The target is the (SSU ribosomal protein S18P)-alanine acetyltransferase from Frankiaceae, or possibly one domain of it.

Target sequence: MAAVSHPSGNRPAEQVELLPMRWWHLAGIASLERRVFDLDPWSAELFWSELAQGESRNYLVAMSAGSIVGYSGLALQGDESYIQTIGVVPEMRGRHVGTRLMLAQLREARRRGARSCGLEVRTDNHPARALYARLGFVDLGVRRGYYQPSGGDAYVMRARPIDTVGYGALLDQTAAAIDRDARAAS

Starting minibinder: MKVEDLEKKGYKLVQKIKVKGKYLFHFEDSNGEPVPIISTDEESFELEDILTDEEFEEEVKRLFQ

Structure prediction before any mutation:
């Protein structure tokens, strides 16, 4: 019962459910945004405008124990797709929540006929870059000063093609691996 | 009617935000279910301003067109 007990040894694995983002989630997301993206949070109005875009968007929340623990947004244009945002609350990082959000969005992009998926990521976000590399994203370049007002740089990354059977197998293998890891940690 | 009138009926104001010249209200009813309202006034609204989820989503879409 110690406050600093072993983090996962004798506790049940946290269950995370992915749901479509709905308007009633936005208040909770707004309250979390600075904790998730402390230097460059989105405005509440931007989230409202994104939900208003309808079919050209796919926004998700990750729920654990009745709380929002992560979220992501996908934009679709023709056969191109783009991860607009993806975030996980600090206390749930390292538990595959970001991976599960990425898997869901990439599968949706494939279902919708996308042949590629792009994103930007802070150059100093090494865990996210490693995840994207494992999902077949490659660096296309650096956008200096992309994040304002902080002035941080971004890598532009893209996975292409994503519409192949082999890419589907990569996603399935990734999902199976994190499911095995989650069971071992419970 | 005013925000206080709904609060007296057991509703809770979760968020109020101004978007495109309108005020969007997120209430929870006494069962915790979300209730959306759009009004031109920051502190008051009519019964007709209480929308279904579908009506609200369509009105928000229209605001950003």

Nothing here is measured in a lab: every structure and every outcome is a computer prediction.

Does Gln15His/Ile17Ala/Pro34Val/Lys61Ala favour or disfavour binding? It is predicted to disfavour it strongly. In the starting binder, Gln15 and Ile17 on the first strand rest against the target's Ala27 and Trp48, while Pro34 on the third strand meets its Trp23 and Trp24. The variant cannot be placed reliably, so lost tryptophan packing is only a guess at the cause.

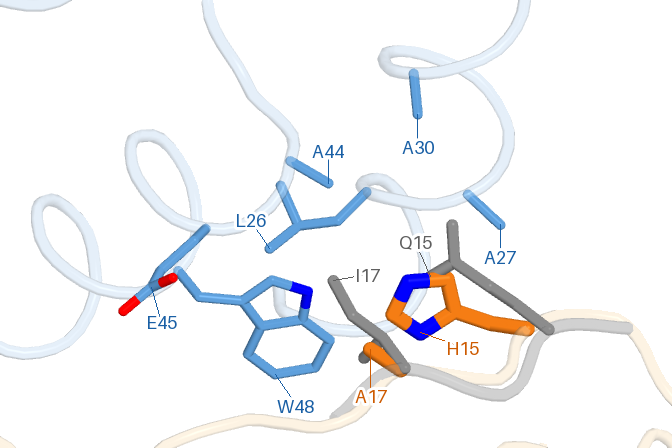
Gln15His/Ile17Ala overlaid on the earlier pose near Ala27 and Trp48, with old side chains gray, new ones orange and target residues blue. Throughout, dashed lines are the polar contacts of just the one model drawn; the description keeps to bonds found in a majority of the models.

Would Glu57Asp/Lys61Val outcompete the incumbent, our best design so far? No, it is expected to lose badly. Both swaps sit on the binder's second helix. Aspartate keeps the charge of Glu57 but is shorter, and the salt bridge to the target's Arg22 disappears, along with most contact with Trp23. Val61 sits closer against target Ala52, apparently without compensating.

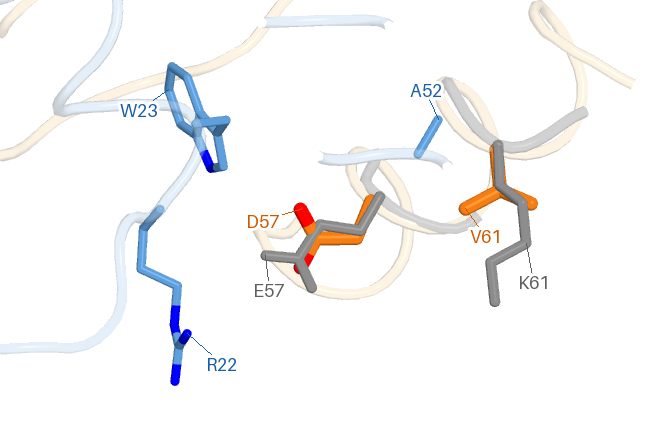
Glu57Asp/Lys61Val with the target's Arg22, Trp23 and Ala52.

Is binding increased, decreased or unchanged by Ile17Val/Leu24Ile/Pro36Gly/Phe56Met? Predicted binding increases, and this design becomes the incumbent. Val17 and Ile24 keep their contacts with the target's Trp48, flexible Met56 spans Trp23 and Trp48 as phenylalanine did, and Gly36 largely lets go of Trp23. The binder's Val19 now reaches Trp48 too. Less bulk may let the tryptophans settle in better, though no single swap can take the credit.

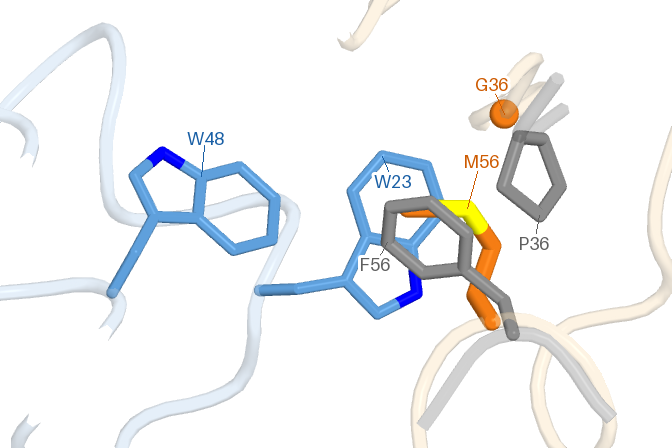
Phe56Met/Pro36Gly with the target's Trp23 and Trp48.

How would binding shift with Lys18Val/Met56Ala? It would likely weaken sharply. Lys18 only grazed the target's Glu45, but Met56 touched both Trp23 and Trp48, and little alanine reaches only Trp23. The binder's Pro34 also loses Trp23. Although its Asp53 gains polar contacts, these probably cannot make up for a hole in the hydrophobic centre.

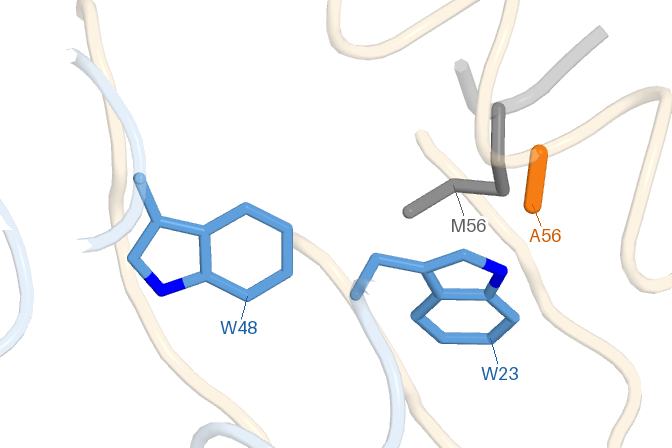
Met56Ala with the target's Trp23 and Trp48.

Does Gln15Arg/Val17Asp help or hinder binding? In the model it helps, and both swaps join the incumbent. Arg15 keeps the contact with target Ala27. Asp17 trades greasy contact with the target's Trp48 for a hydrogen bond, which a tryptophan's ring NH can donate, and also leans on Ala44. Elsewhere, binder Val19 reaches target Glu45 and binder Asp53 gains hydrogen bonds to target Trp23. These better-matched polar groups may explain the gain.

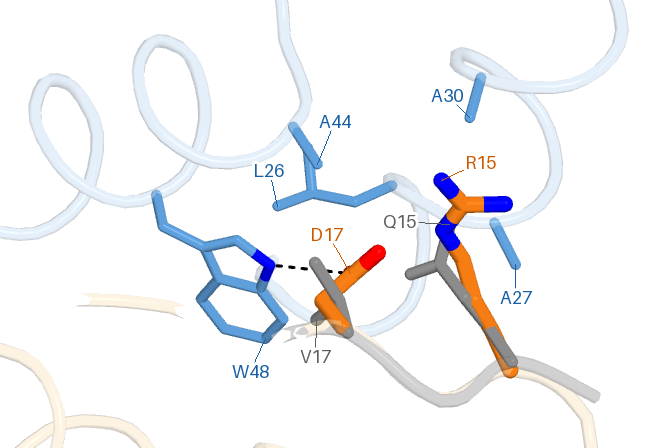
Gln15Arg/Val17Asp with the target's Ala27, Ala44 and Trp48.

Could Arg15Ile/Phe64Met beat the incumbent? No, it is predicted to fall far behind. Ile15 still meets the target's Ala27. Near the end of the binder's second helix, Phe64 lay across target Glu45, Trp48, Ser49 and Ala52, and methionine gives up Glu45. Asp53 on the same helix loses hydrogen bonds too. A flat ring may seat this helix better than a flexible chain.

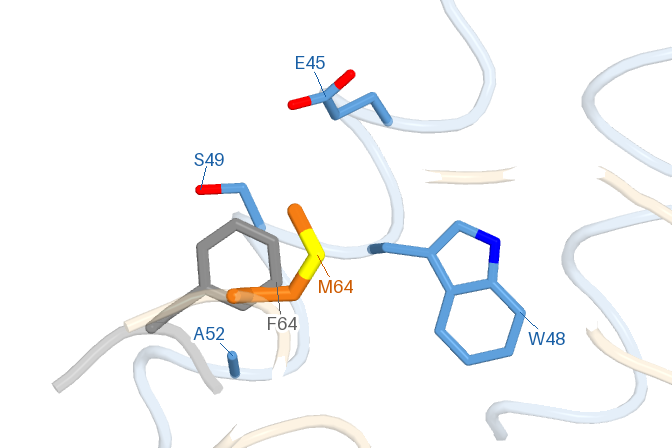
Phe64Met with the target's Glu45, Trp48, Ser49 and Ala52.

What is the effect of Asp17Tyr/Lys20Arg/Asp53Leu/Glu57Gln? Computed binding decreases. Tyr17 lies against the target's Ala44 and Trp48 and hydrogen bonds to the Ala27 backbone, while Arg20 remains peripheral. Leu53 touches target Trp23 and Trp24 but cannot keep aspartate's hydrogen bonds to them. With binder positions 53 and 57 both neutral, the salt bridges to target Arg22 vanish, a plausible source of the loss.

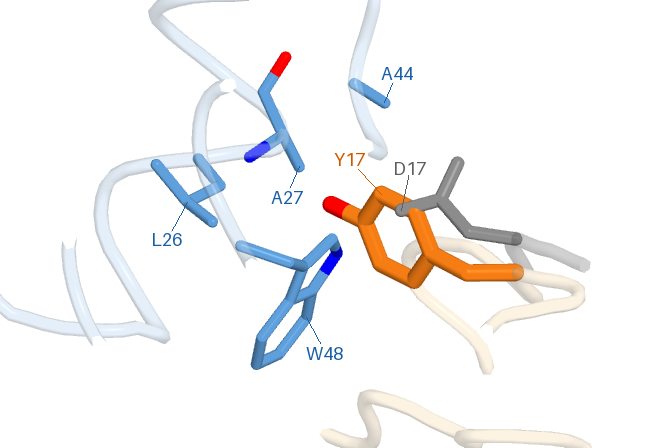
Asp17Tyr with the target's Ala27, Ala44 and Trp48.

Which way would Val19Leu/Val35Ile/Asp53Glu/Val60Phe move binding? The model has it weakening greatly. Leu19 and Ile35 change little, and Phe60 extends its reach to the target's Trp23 and Leu51. Yet Glu53, despite its charge, loses the Arg22 salt bridge and the tryptophan hydrogen bonds. Its extra length may misplace the carboxylate, or the bulky Phe60 may shift the helix.

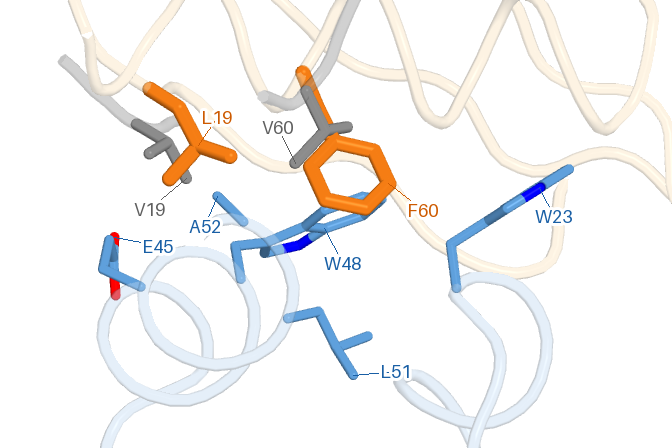
Val60Phe/Val19Leu with the target's Trp23, Glu45, Trp48, Leu51 and Ala52.

Is Glu57Gly/Val60Met favourable for binding? It is predicted to be very unfavourable. Glycine removes a salt bridge to the target's Arg22 and tends to loosen helices. Met60 keeps target Trp48, but both it and the binder's Lys61 lose their hold on Ala52. Binder Asp53 also sheds hydrogen bonds, suggesting that the whole helix sits less well.

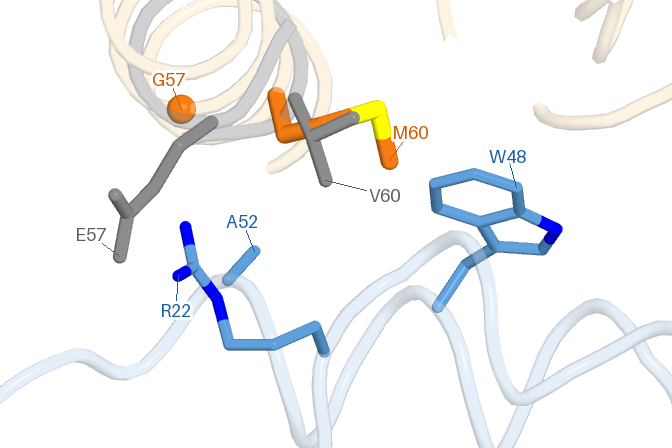
Val60Met/Glu57Gly with the target's Arg22, Trp48 and Ala52.

Would Asp17Tyr/His26Leu/Pro34Trp/Phe64Tyr outcompete the incumbent? No, it would plausibly lose by a wide margin. The binder's His26 and Pro34 each touched both Trp23 and Trp24 of the target; now Leu26 keeps only Trp23, and Trp34 only Trp24. Tyr17 again finds the target's Ala27 backbone, but Tyr64 loses Glu45. Larger rings do not necessarily seem to fit better.

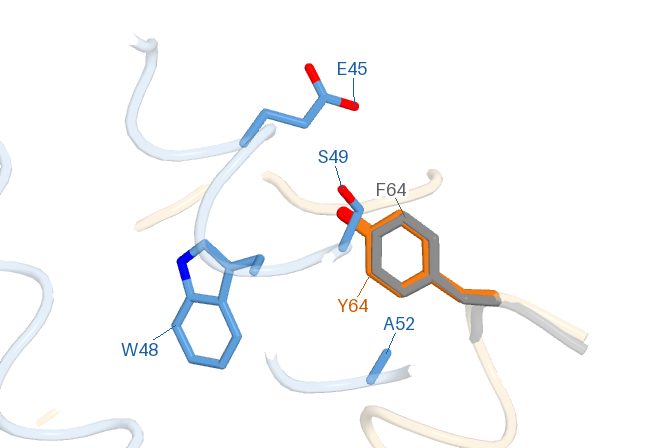
Phe64Tyr with the target's Glu45, Trp48, Ser49 and Ala52.

Does binding rise, fall or hold with Asp53Lys/Met56Phe/Glu59Lys/Phe64Leu? Predicted binding falls steeply, and no dependable complex emerges. Lys53 would bring a positive charge to the target's Arg22, and Leu64 removes the ring beside Trp48. These are likelier culprits than Phe56, which the starting design tolerated, or Lys59, at a position with no lasting target contact.

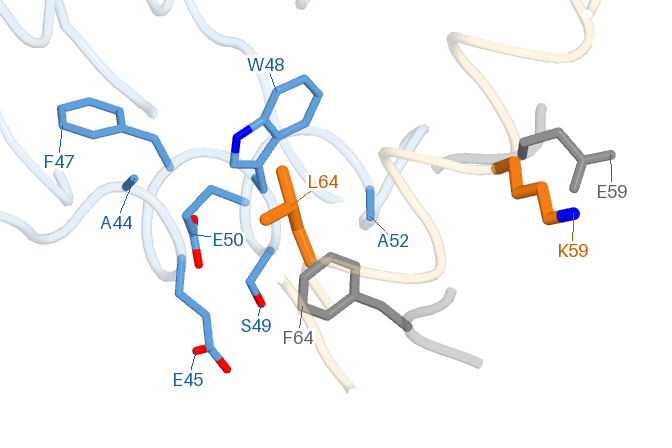
Phe64Leu/Glu59Lys overlaid on the earlier pose, with target residues including Glu45, Trp48 and Ala52.

How would binding respond to Lys61Met/Phe64Lys? It would likely become much weaker. Both binder positions previously touched the target's Ala52, and the variant's placement is too uncertain to assign new contacts. Putting a charged, flexible lysine where a phenyl ring covered target Trp48 is the more obvious chemical mismatch.

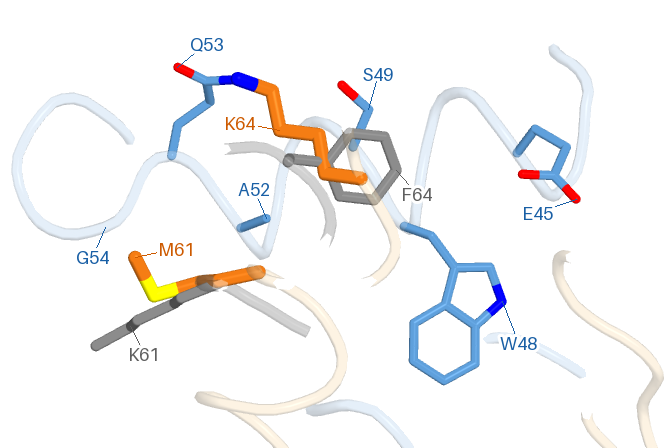
Phe64Lys/Lys61Met with the target's Glu45, Trp48, Ser49 and Ala52.

Does Arg15Gln/Val19Ile/Lys20Arg/Asp53Asn favour or disfavour binding? By prediction it does neither, and the incumbent stays. Gln15 and Ile19 preserve their predecessors' contacts. Asn53 loses the salt bridge to the target's Arg22 but keeps aspartate's size and a hydrogen bond to Trp23. Meanwhile Arg20, in a binder loop, forms a salt bridge with target Glu45, so loss and gain may cancel.

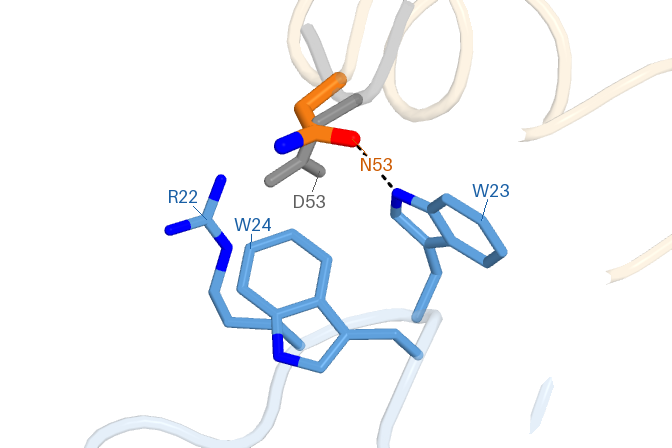
Asp53Asn with the target's Arg22, Trp23 and Trp24.

Can His26Asn/Pro34Val/Lys61Tyr/Phe64His win out over the incumbent? No, it is expected to trail far behind, with no trustworthy docked structure. The swaps disturb both the binder's cover over target Trp23 and Trp24 and the helix end by Ala52. His64 is aromatic but smaller and more polar than phenylalanine. The damage could come from either site.

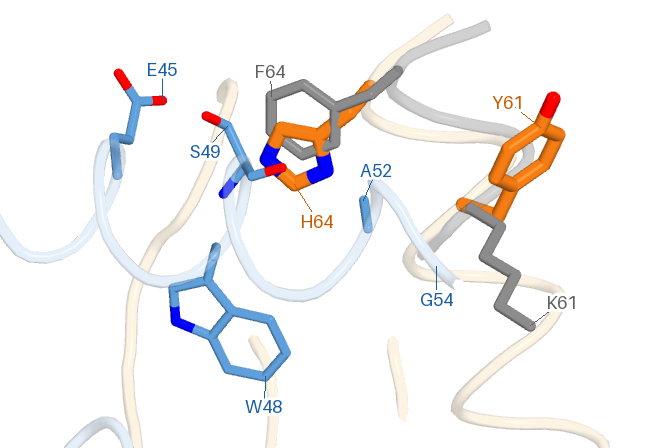
Phe64His/Lys61Tyr with the target's Glu45, Trp48, Ser49 and Ala52.

Is binding increased, decreased or unchanged by Val19Met/Lys20His/Gly36Met/Lys61Ile? It is greatly decreased in the model. Met19 adds contact with the target's Ala44, and Met36 reaches Trp23 and Trp48, while His20 and Ile61 only brush the surface. However, binder Asp53 loses its hydrogen bonds to target Trp23 and Trp24. The added bulk may nudge those rings out of alignment with it.

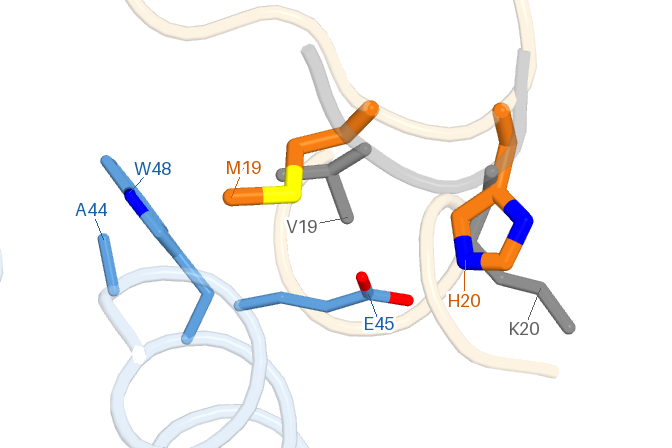
Val19Met/Lys20His with the target's Ala44, Glu45 and Trp48.

How would binding shift with Lys20Val/Asp53Glu/Met56Glu/Glu57Lys? It would likely weaken drastically, and the model finds no convincing arrangement. Binder position 20 was marginal, but Glu56 would put a charge between the target's Trp23 and Trp48. Lys57 would face target Arg22 with a like charge, and Glu53 lengthens a well-connected side chain. Any of these could contribute.

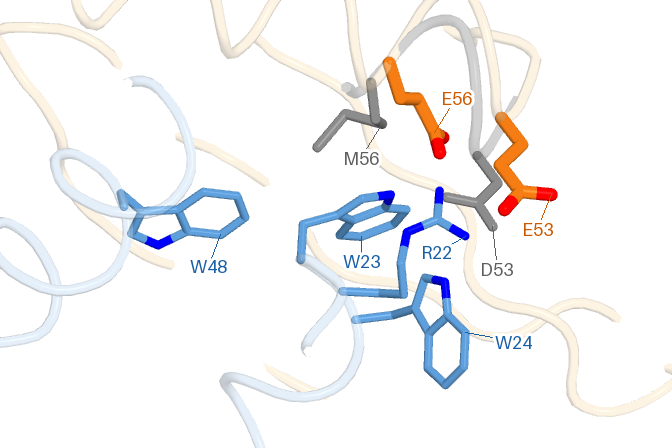
Asp53Glu/Met56Glu overlaid on the earlier pose, with the target's Arg22, Trp23, Trp24 and Trp48.

The best design overall carries Gln15Arg/Ile17Asp/Leu24Ile/Pro36Gly/Phe56Met. It is predicted to bind better than the starting design, and its interface is modelled with confidence.

Final sequence: MKVEDLEKKGYKLVRKDKVKGKYIFHFEDSNGEPVGIISTDEESFELEDILTDEEMEEEVKRLFQ

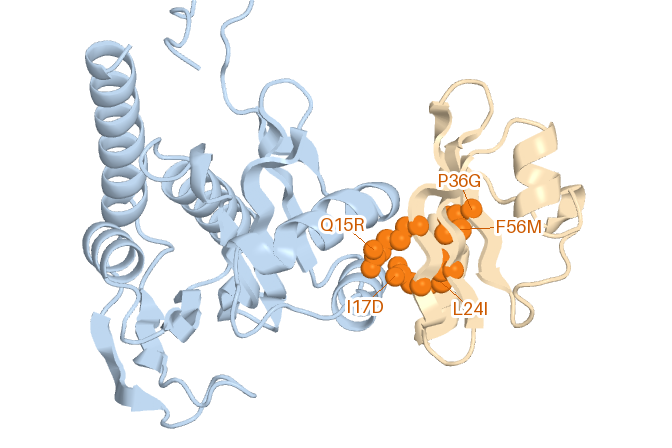
The final complex, with the target pale blue, the binder pale orange and side chains that differ from the start as orange spheres.

What does this target want? Since swaps always came in groups, the lessons for single positions are inferences. The predictions favor a snug, mostly hydrophobic cover for its Trp23, Trp24 and Trp48. On the binder, that means His26 and Pro34 against Trp23 and Trp24, Met56 bridging Trp23 and Trp48, and modest branched side chains at 19, 24 and 60 around Trp48. Phe64 looks especially valuable, as every design replacing it does far worse.

Around that core, the predictions favor well-placed polar groups on the binder: Asp17 to hydrogen bond with target Trp48, Asp53 to engage Arg22, Trp23 and Trp24, and Glu57 to reach Arg22. Asn53 appears tolerable in a design that gains a salt bridge elsewhere, and position 15 accepts arginine or glutamine. They argue against positive charges facing Arg22, changing the length of the acids at 53 and 57, shrinking position 56 to alanine or charging it, and adding bulk at 36 or 60.